The target was the bacterial flagellar basal body rod protein FlgB.

Target sequence: MALVGLERALDVLVMRAQVLAGNLANASTPGYLRRDVPFYEAMRTALAGQPLSRVPTRLDMTSAVRGDGNNTTPEKELAALTETSLLYRTILQLTEKGLAQLQAAITEGRRV

Starting nanobody (numbered sequentially, not by an antibody scheme): EVQLVESGGGLVQAGGSLRLSCVASGITISRSFIAWYRQPPGNERDWVATIILGFVYYADSVKGRFTVSRDNAKNTLYLQMNSLEPEDTATYYCWDIGLNIWGQGTLVTVSS

Backbone model:
């Protein structure tokens, strides 16, 4: 996997985490509609090394709306944050390993 | 082995301040998504704040009064609580979102 793809995936994960934390901060805001990143599509594009002009965010018009017009569910926002946090940690570790392997290959190549 | 240990709780008069600490081992706080939660006596846990890579999000009930910071050298997350009210009385927890690991909690009691 190319290091550029891992770096772009980290950007998607950070943006998603910020959006989900923002939803939590608005869990008591009347009329608030939660936002998310189109996660599968954005991650697939990023990991493939394809350019992302920016990480898209979209209103979620499909989640159940409470009596105050708010459609957040704090438990569900936290579950998505958990998923995002785990992937961020994993991708960061892969990025660090990839950088170390590239550095070793460059050093070995200089002997030729 | 991952551990989170909270400290700094105690008895304080209304209008006072306390600083809570969450010391981590087995993880790096600066690379983790960490939340502060609180559980008032006899009630469910309430979200207080979340830190994501230096971005902090707060519940409405604590905005402007509570501040999250961290010391990366000490691998420690802080919750500075100012202008405390009796409603802030609770056991405060730090939580590693991705690993679903909670600290043991530290009790804060705000007297009127």
């Amino acid at each position: 996997m190319a290091l550029v793809g891992l770096e772009r995936a980290l950007d998607v994960l950070v943006m998603r985490a910020q959006v989900l934390a923002g939803n939590l901060a608005n869990a008591s805001t009347p009329g608030y509609l939660r936002r998310d990143v189109p996660f599968y599509e954005a991650m697939r594009t990023a990991l493939a090394g394809q350019p992302l002009s920016r990480v898209p965010t979209r209103l979620d018009m499909t989640s159940a709306v409470r009596g105050d017009g708010n459609n957040t569910t704090p438990e569900k926002e936290l579950a998505a944050l958990t998923e995002t946090s785990l992937l961020y940690r994993t991708i960061l570790q892969l990025t660090e390993k990839g950088l170390a392997q590239l550095q070793a290959a460059i050093t070995e190549g200089r002997r030729v | 082995e991952v551990q989170l240990v909270e400290s700094g709780g105690g008895l304080v008069q209304a209008g006072g301040s306390l600083r809570l600490s969450c010391v981590a081992s087995g993880i790096t706080i600066s690379r983790s998504f960490i939340a502060w939660y609180r559980q008032p006596p006899g009630n469910e846990r309430d979200w207080v704040a979340t830190i994501i890579l230096g971005f902090v999000y707060y519940a409405d009930s604590v905005k402007g009064r509570f501040t999250v910071s961290r010391d990366n050298a000490k691998n420690t997350l802080y919750l500075q609580m100012n202008s405390l009210e009796p409603e802030d009385t609770a056991t405060y927890y730090c939580w590693d979102i991705g690993l679903n690991i909670w600290g043991q909690g530290t009790l804060v009691t705000v007297s009127s």

All structures and binding effects described here were predicted computationally, and none was measured.

The first step, F33→N + Y57→L, changed two aromatic residues of the nanobody. F33 in CDR1 had rested against target A17, T84, S85 and Y88, and Y57 in CDR2 against target Q18 and A21. The pair was computed to be unfavorable relative to the starting design. No reliable binding pose emerged, perhaps because the smaller side chains covered less of the target's helices, although the two effects could not be separated.

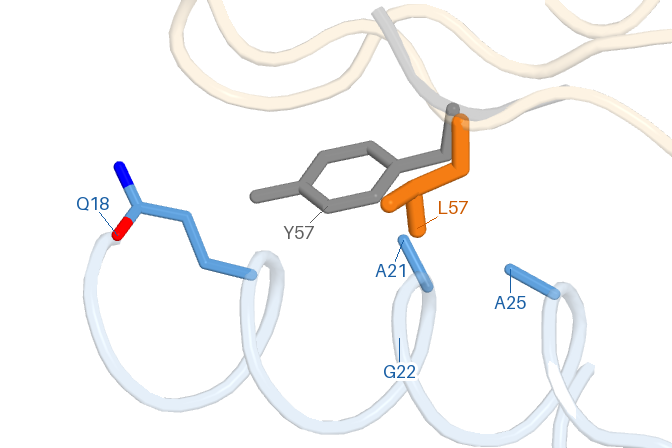
Y57→L, overlaid on the earlier design's pose, with the old side chain in gray, the new one in orange and target Q18, A21, G22 and A25 in blue. Each close-up shows one of several predicted models, with close polar atoms joined by dashes; a bond that most other predictions lack is treated as absent in the text.

Step 2 made the replacement L53→F in CDR2, where the leucine had touched target V14 and Y88. This was also computed to be unfavorable, and the variant could not be placed on the target with confidence. Since both side chains are hydrophobic, the size or rigidity of the ring was the likely difficulty.

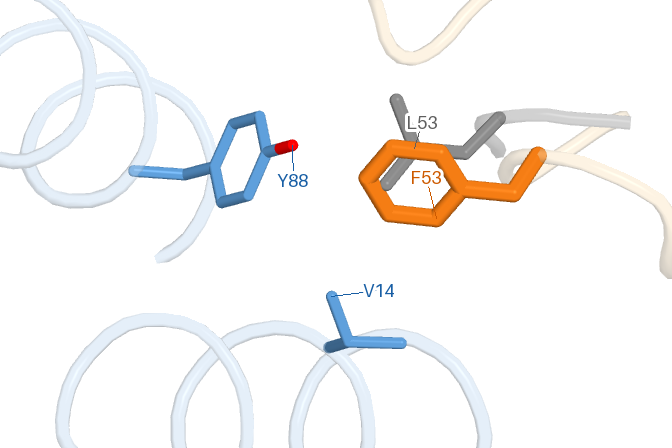
L53→F beside target V14 and Y88.

In step 3, Y57→M alone replaced the tyrosine that lay against target Q18 and A21. The computed effect was unfavorable, so the starting design remained the running best. The binding geometry became uncertain, suggesting that a flexible methionine could not supply the broad, flat surface of the ring.

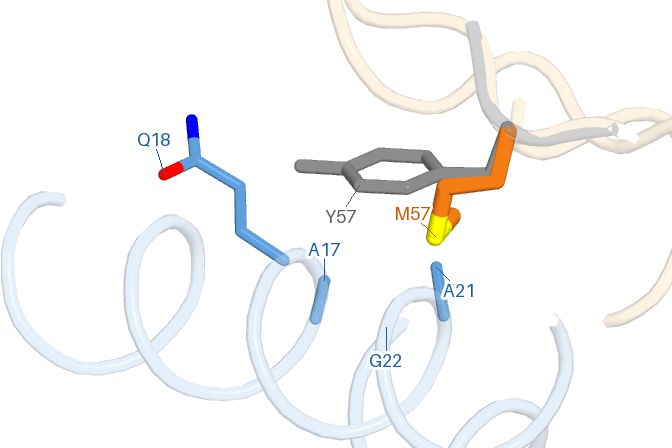
Y57→M, overlaid on the earlier design's pose, with target A17, Q18, A21 and G22.

Step 4 introduced I29→L + F55→K. I29 in CDR1 had made no persistent contact with the target, while F55 in CDR2 had leaned on target Q18. The combination was computed to be strongly favorable and became the running best. L29 likewise made no lasting contact, and K55 only grazed Q18. Elsewhere, binder I52 gained contact with target Q18 and binder I97 with target S85, whereas binder F33 lost target T84 and binder L53 lost target Y88. The interface may have settled differently, but these contacts did not explain so large a gain, and neither replacement could be credited alone.

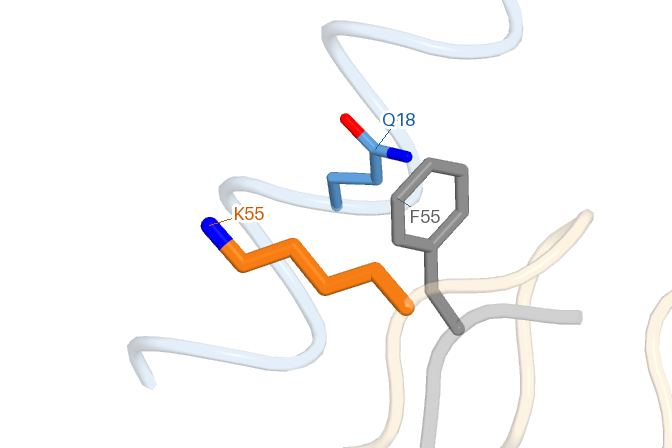
F55→K beside target Q18.

Step 5 applied Y57→I + W95→H to the new running best. Binder Y57 now covered target Q18, A21 and G22 and hydrogen-bonded to the Q18 backbone, and W95 in CDR3 touched target L78. These replacements were computed to be strongly unfavorable. I57 met target A21 and A25 but lacked the hydrogen bond, and H95 had no consistent partner. Binder I97 lost target S85, although binder F33, L53 and K55 gained packing against target T84, Y88 and Q18, respectively. Those gains apparently failed to offset the loss of one or both large rings.

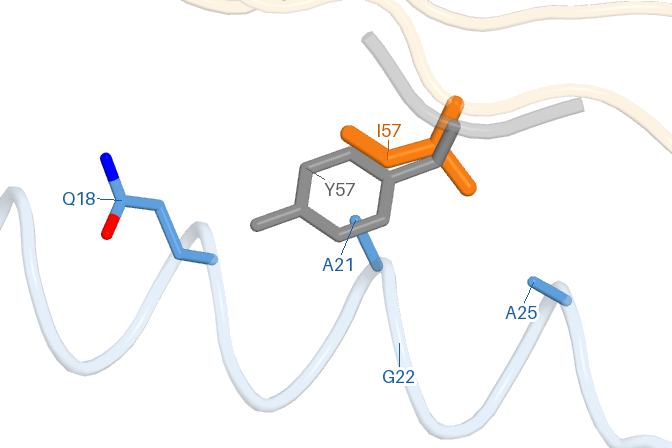
Y57→I with target Q18, A21, G22 and A25.

Y57→T, in step 6, changed only the tyrosine spanning target Q18, A21 and G22. It was computed to be highly unfavorable and gave no dependable pose. Threonine retains a hydroxyl group, but was probably too short to reach the Q18 backbone or cover the same stretch of helix.

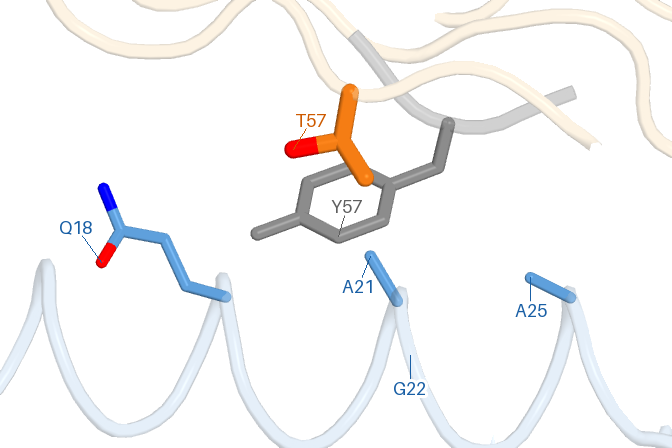
Y57→T with target Q18, A21, G22 and A25.

Step 7 was R31→W in CDR1, where the arginine had lain against target L92 and formed a salt bridge with target E96. The computed effect was strongly unfavorable, and the arrangement of the complex was left unresolved. Tryptophan cannot form the salt bridge, and its bulky ring may also have fitted poorly; this step did not distinguish the two causes.

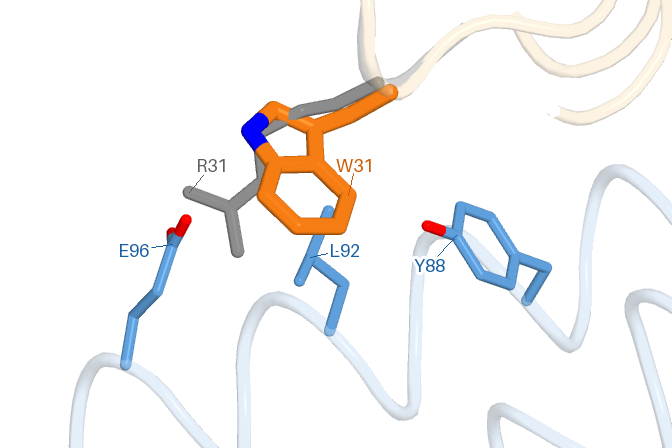
R31→W, overlaid on the earlier design's pose, with target Y88, L92 and E96.

In step 8, F33→I replaced a ring that by then touched target V14, A17, S85 and Y88. Computed to be favorable, it was carried into the running best. I33 kept only the contacts with S85 and Y88, and a hydrogen bond involving backbone appeared between binder R31 and target Y88. A more compact hydrophobic side chain may have let CDR1 sit better against this helix, even though it touched less of the target itself.

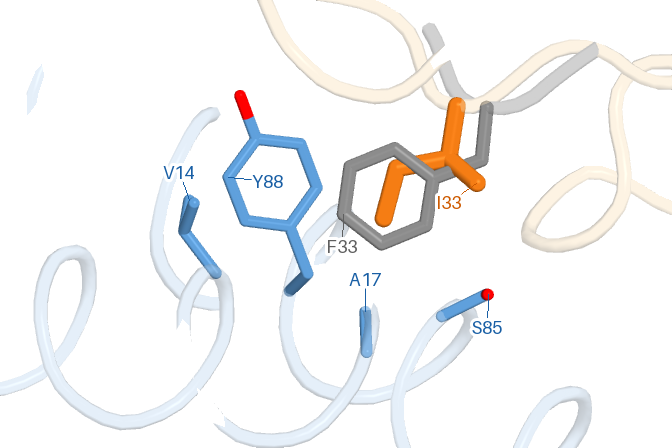
F33→I with target V14, A17, S85 and Y88.

Step 9 altered CDR3 with I97→H + L99→E. I97 had nestled against target L81, T82 and S85, and L99 against target R89. The pair was computed to be strongly unfavorable, and no trustworthy pose was obtained. Glutamate could in principle have paired with R89, but binder D96 had already supplied that charge in the starting design. Loss of hydrophobic packing at either or both positions was a plausible cause.

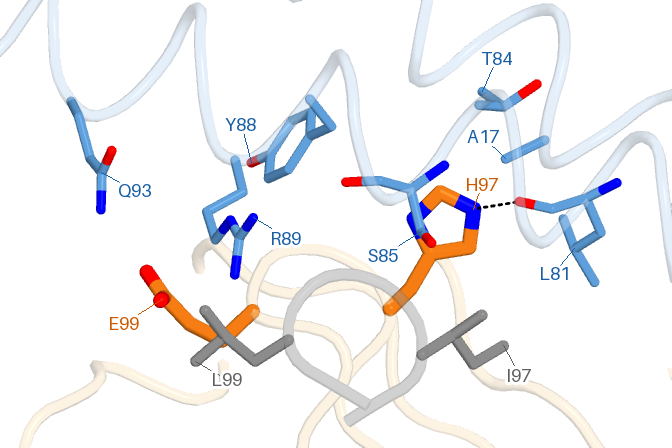
I97→H + L99→E with nearby target residues, including L81, S85, Y88 and R89.

Step 10 combined I52→S + K55→I in CDR2. I52 had contacted target A17 and Q18, with a backbone hydrogen bond to the latter, while K55 had only brushed Q18. This variant too was computed to be highly unfavorable, and its contacts could not be assigned with confidence. Serine would offer much less nonpolar surface to A17 and Q18, though a cost from the replacement at position 55 could not be excluded.

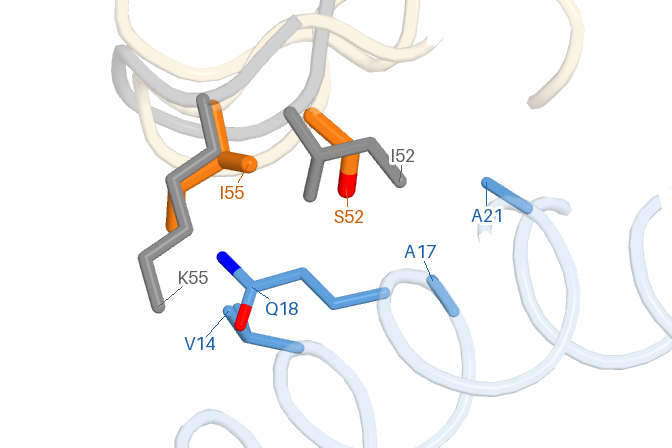
I52→S + K55→I, overlaid on the earlier design's pose, with target V14, A17, Q18 and A21.

L53→Y followed in step 11, at a leucine whose remaining partner was target V14. The computed effect was strongly unfavorable, with no well-defined binding mode. Together with the phenylalanine of step 2, this suggested that the site accommodated an aromatic ring poorly, with or without a hydroxyl group.

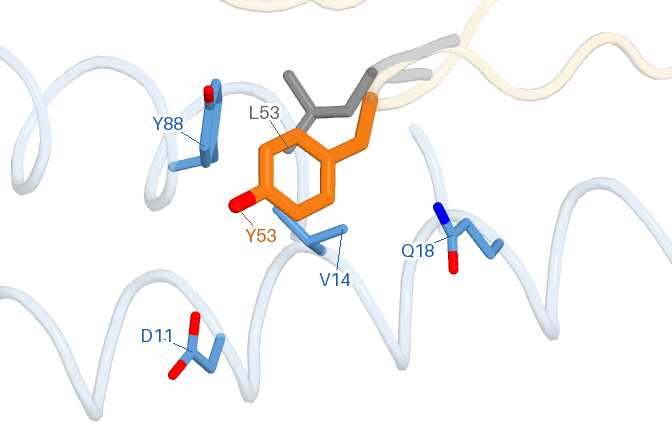
L53→Y, overlaid on the earlier design's pose, with target D11, V14, Q18 and Y88.

Step 12, Y57→D, put an acidic residue in place of the tyrosine lying over target Q18, A21 and G22. It was computed to be strongly unfavorable. D57 touched target A21 and A25 but no longer reached Q18 or G22, as had happened with isoleucine. The alanines offered no complementary charge, so partly shielding the carboxylate from water probably added to the cost of losing the ring.

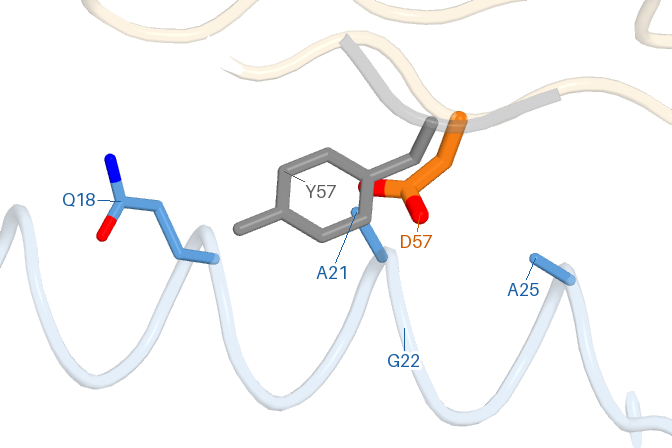
Y57→D with target Q18, A21, G22 and A25.

Step 13 brought the opposite charge, Y57→R, to the same patch of target Q18, A21 and G22. Again the replacement was computed to be highly unfavorable, and the pose was uncertain. Aliphatic, polar and charged residues had all fared worse than tyrosine, consistent with a flat ring suiting the shallow surface that alanine and glycine leave on a helix.

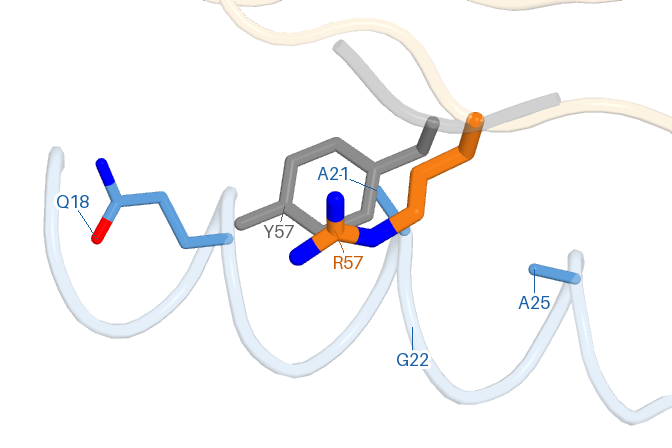
Y57→R with target Q18, A21, G22 and A25.

In step 14, Y58→M changed the neighboring binder tyrosine, which had only marginal contact with target A25. The effect was computed to be essentially neutral, and the running best kept Y58. M58 was just as loosely associated with A25, suggesting that this position contributed little to the interface.

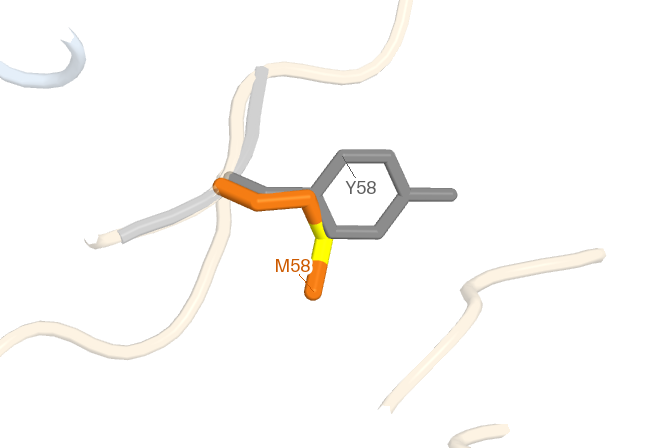
Y58→M, with no target residue close enough to be drawn.

Step 15 made the replacement T50→I in CDR2, where the threonine had lacked a stable target contact. It was computed to be favorable and entered the running best. I50 reached target L81, binder K55 settled against target Q18, and binder Y57 regained its hydrogen bond to the Q18 backbone. A hydrogen bond from binder K63 to the backbone of target A25 was lost. The benefit probably came from giving the target leucine another hydrophobic partner, perhaps helped by the closer fit around Q18.

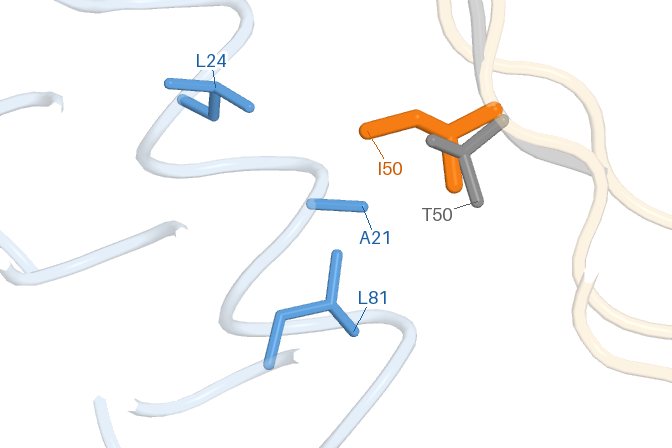
T50→I with target A21, L24 and L81.

K55→Y, in step 16, replaced the lysine now resting on target Q18. Its computed effect was about neutral, and it was not retained. Y55 kept the Q18 contact, while binder Y57 lost its hydrogen bond to the target backbone and binder K63 recovered its own. These changes may have offset each other. The tolerance of a ring here also cautioned against attributing the gain in step 4 simply to the removal of an aromatic residue.

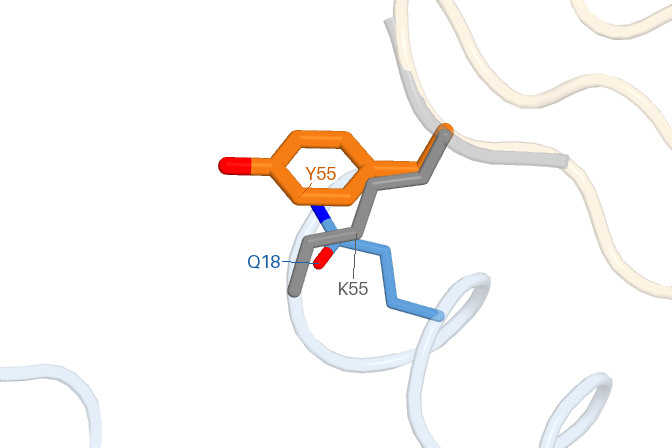
K55→Y beside target Q18.

Step 17 was R31→M. In the running best, the arginine touched target L92 and made the backbone hydrogen bond with target Y88, but no longer showed a salt bridge to target E96. The replacement was computed to be roughly neutral, so R31 stayed. M31 preserved both contacts, implying that a long, flexible side chain sufficed without a charge. Shape was thus a plausible reason for the earlier tryptophan result, although that replacement had been made while the salt bridge was present.

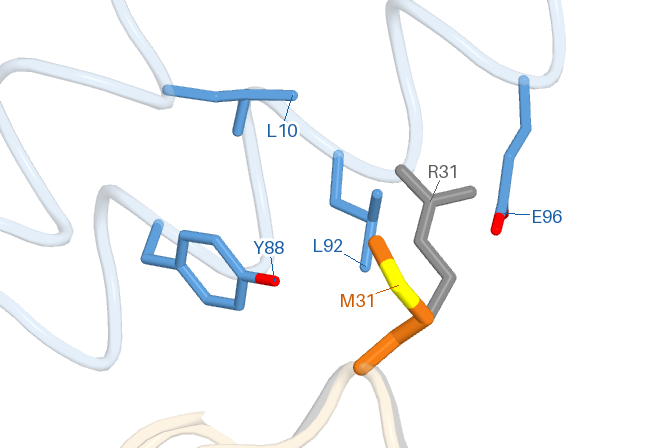
R31→M with target L10, Y88, L92 and E96.

The best design overall came from step 15 and carried I29→L + F33→I + T50→I + F55→K. Its binding was computed to be far more favorable than that of the starting design, and its interface was predicted with confidence.

Final sequence: EVQLVESGGGLVQAGGSLRLSCVASGITLSRSIIAWYRQPPGNERDWVAIIILGKVYYADSVKGRFTVSRDNAKNTLYLQMNSLEPEDTATYYCWDIGLNIWGQGTLVTVSS

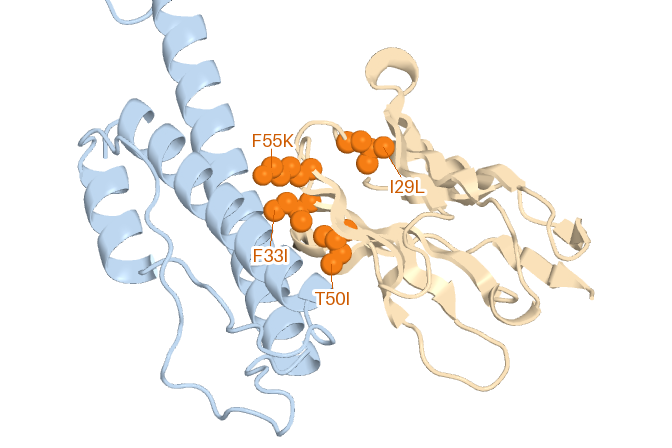
The whole final complex, with the target in pale blue, the binder in pale orange and the side chains that differ from the start as orange spheres.

Overall, the predictions favored a largely hydrophobic binder surface laid across two helical segments of FlgB. Along the first, they favored tyrosine at binder position 57, covering target Q18, A21 and G22 and hydrogen-bonding to the backbone. Aliphatic binder I52 and L53 covered target V14, A17 and Q18, and framework W47, which was never varied, met target L24 and A25. Along the second, isoleucine was preferred at binder position 33, against target S85 and Y88, and at position 50, against target L81. Binder I97 extended this packing, while target R89 was held by a hydrogen bond from binder S32, a salt bridge from binder D96 and contact with binder L99.

The predictions tolerated arginine or methionine at binder position 31, lysine or tyrosine at 55, and tyrosine or methionine at 58. They disfavored aromatic rings at 53, tryptophan at 31 and every tested departure from tyrosine at 57. Polar or charged residues at 33, 52, 95, 97 and 99 also appeared best avoided, although each had been tested only alongside another replacement.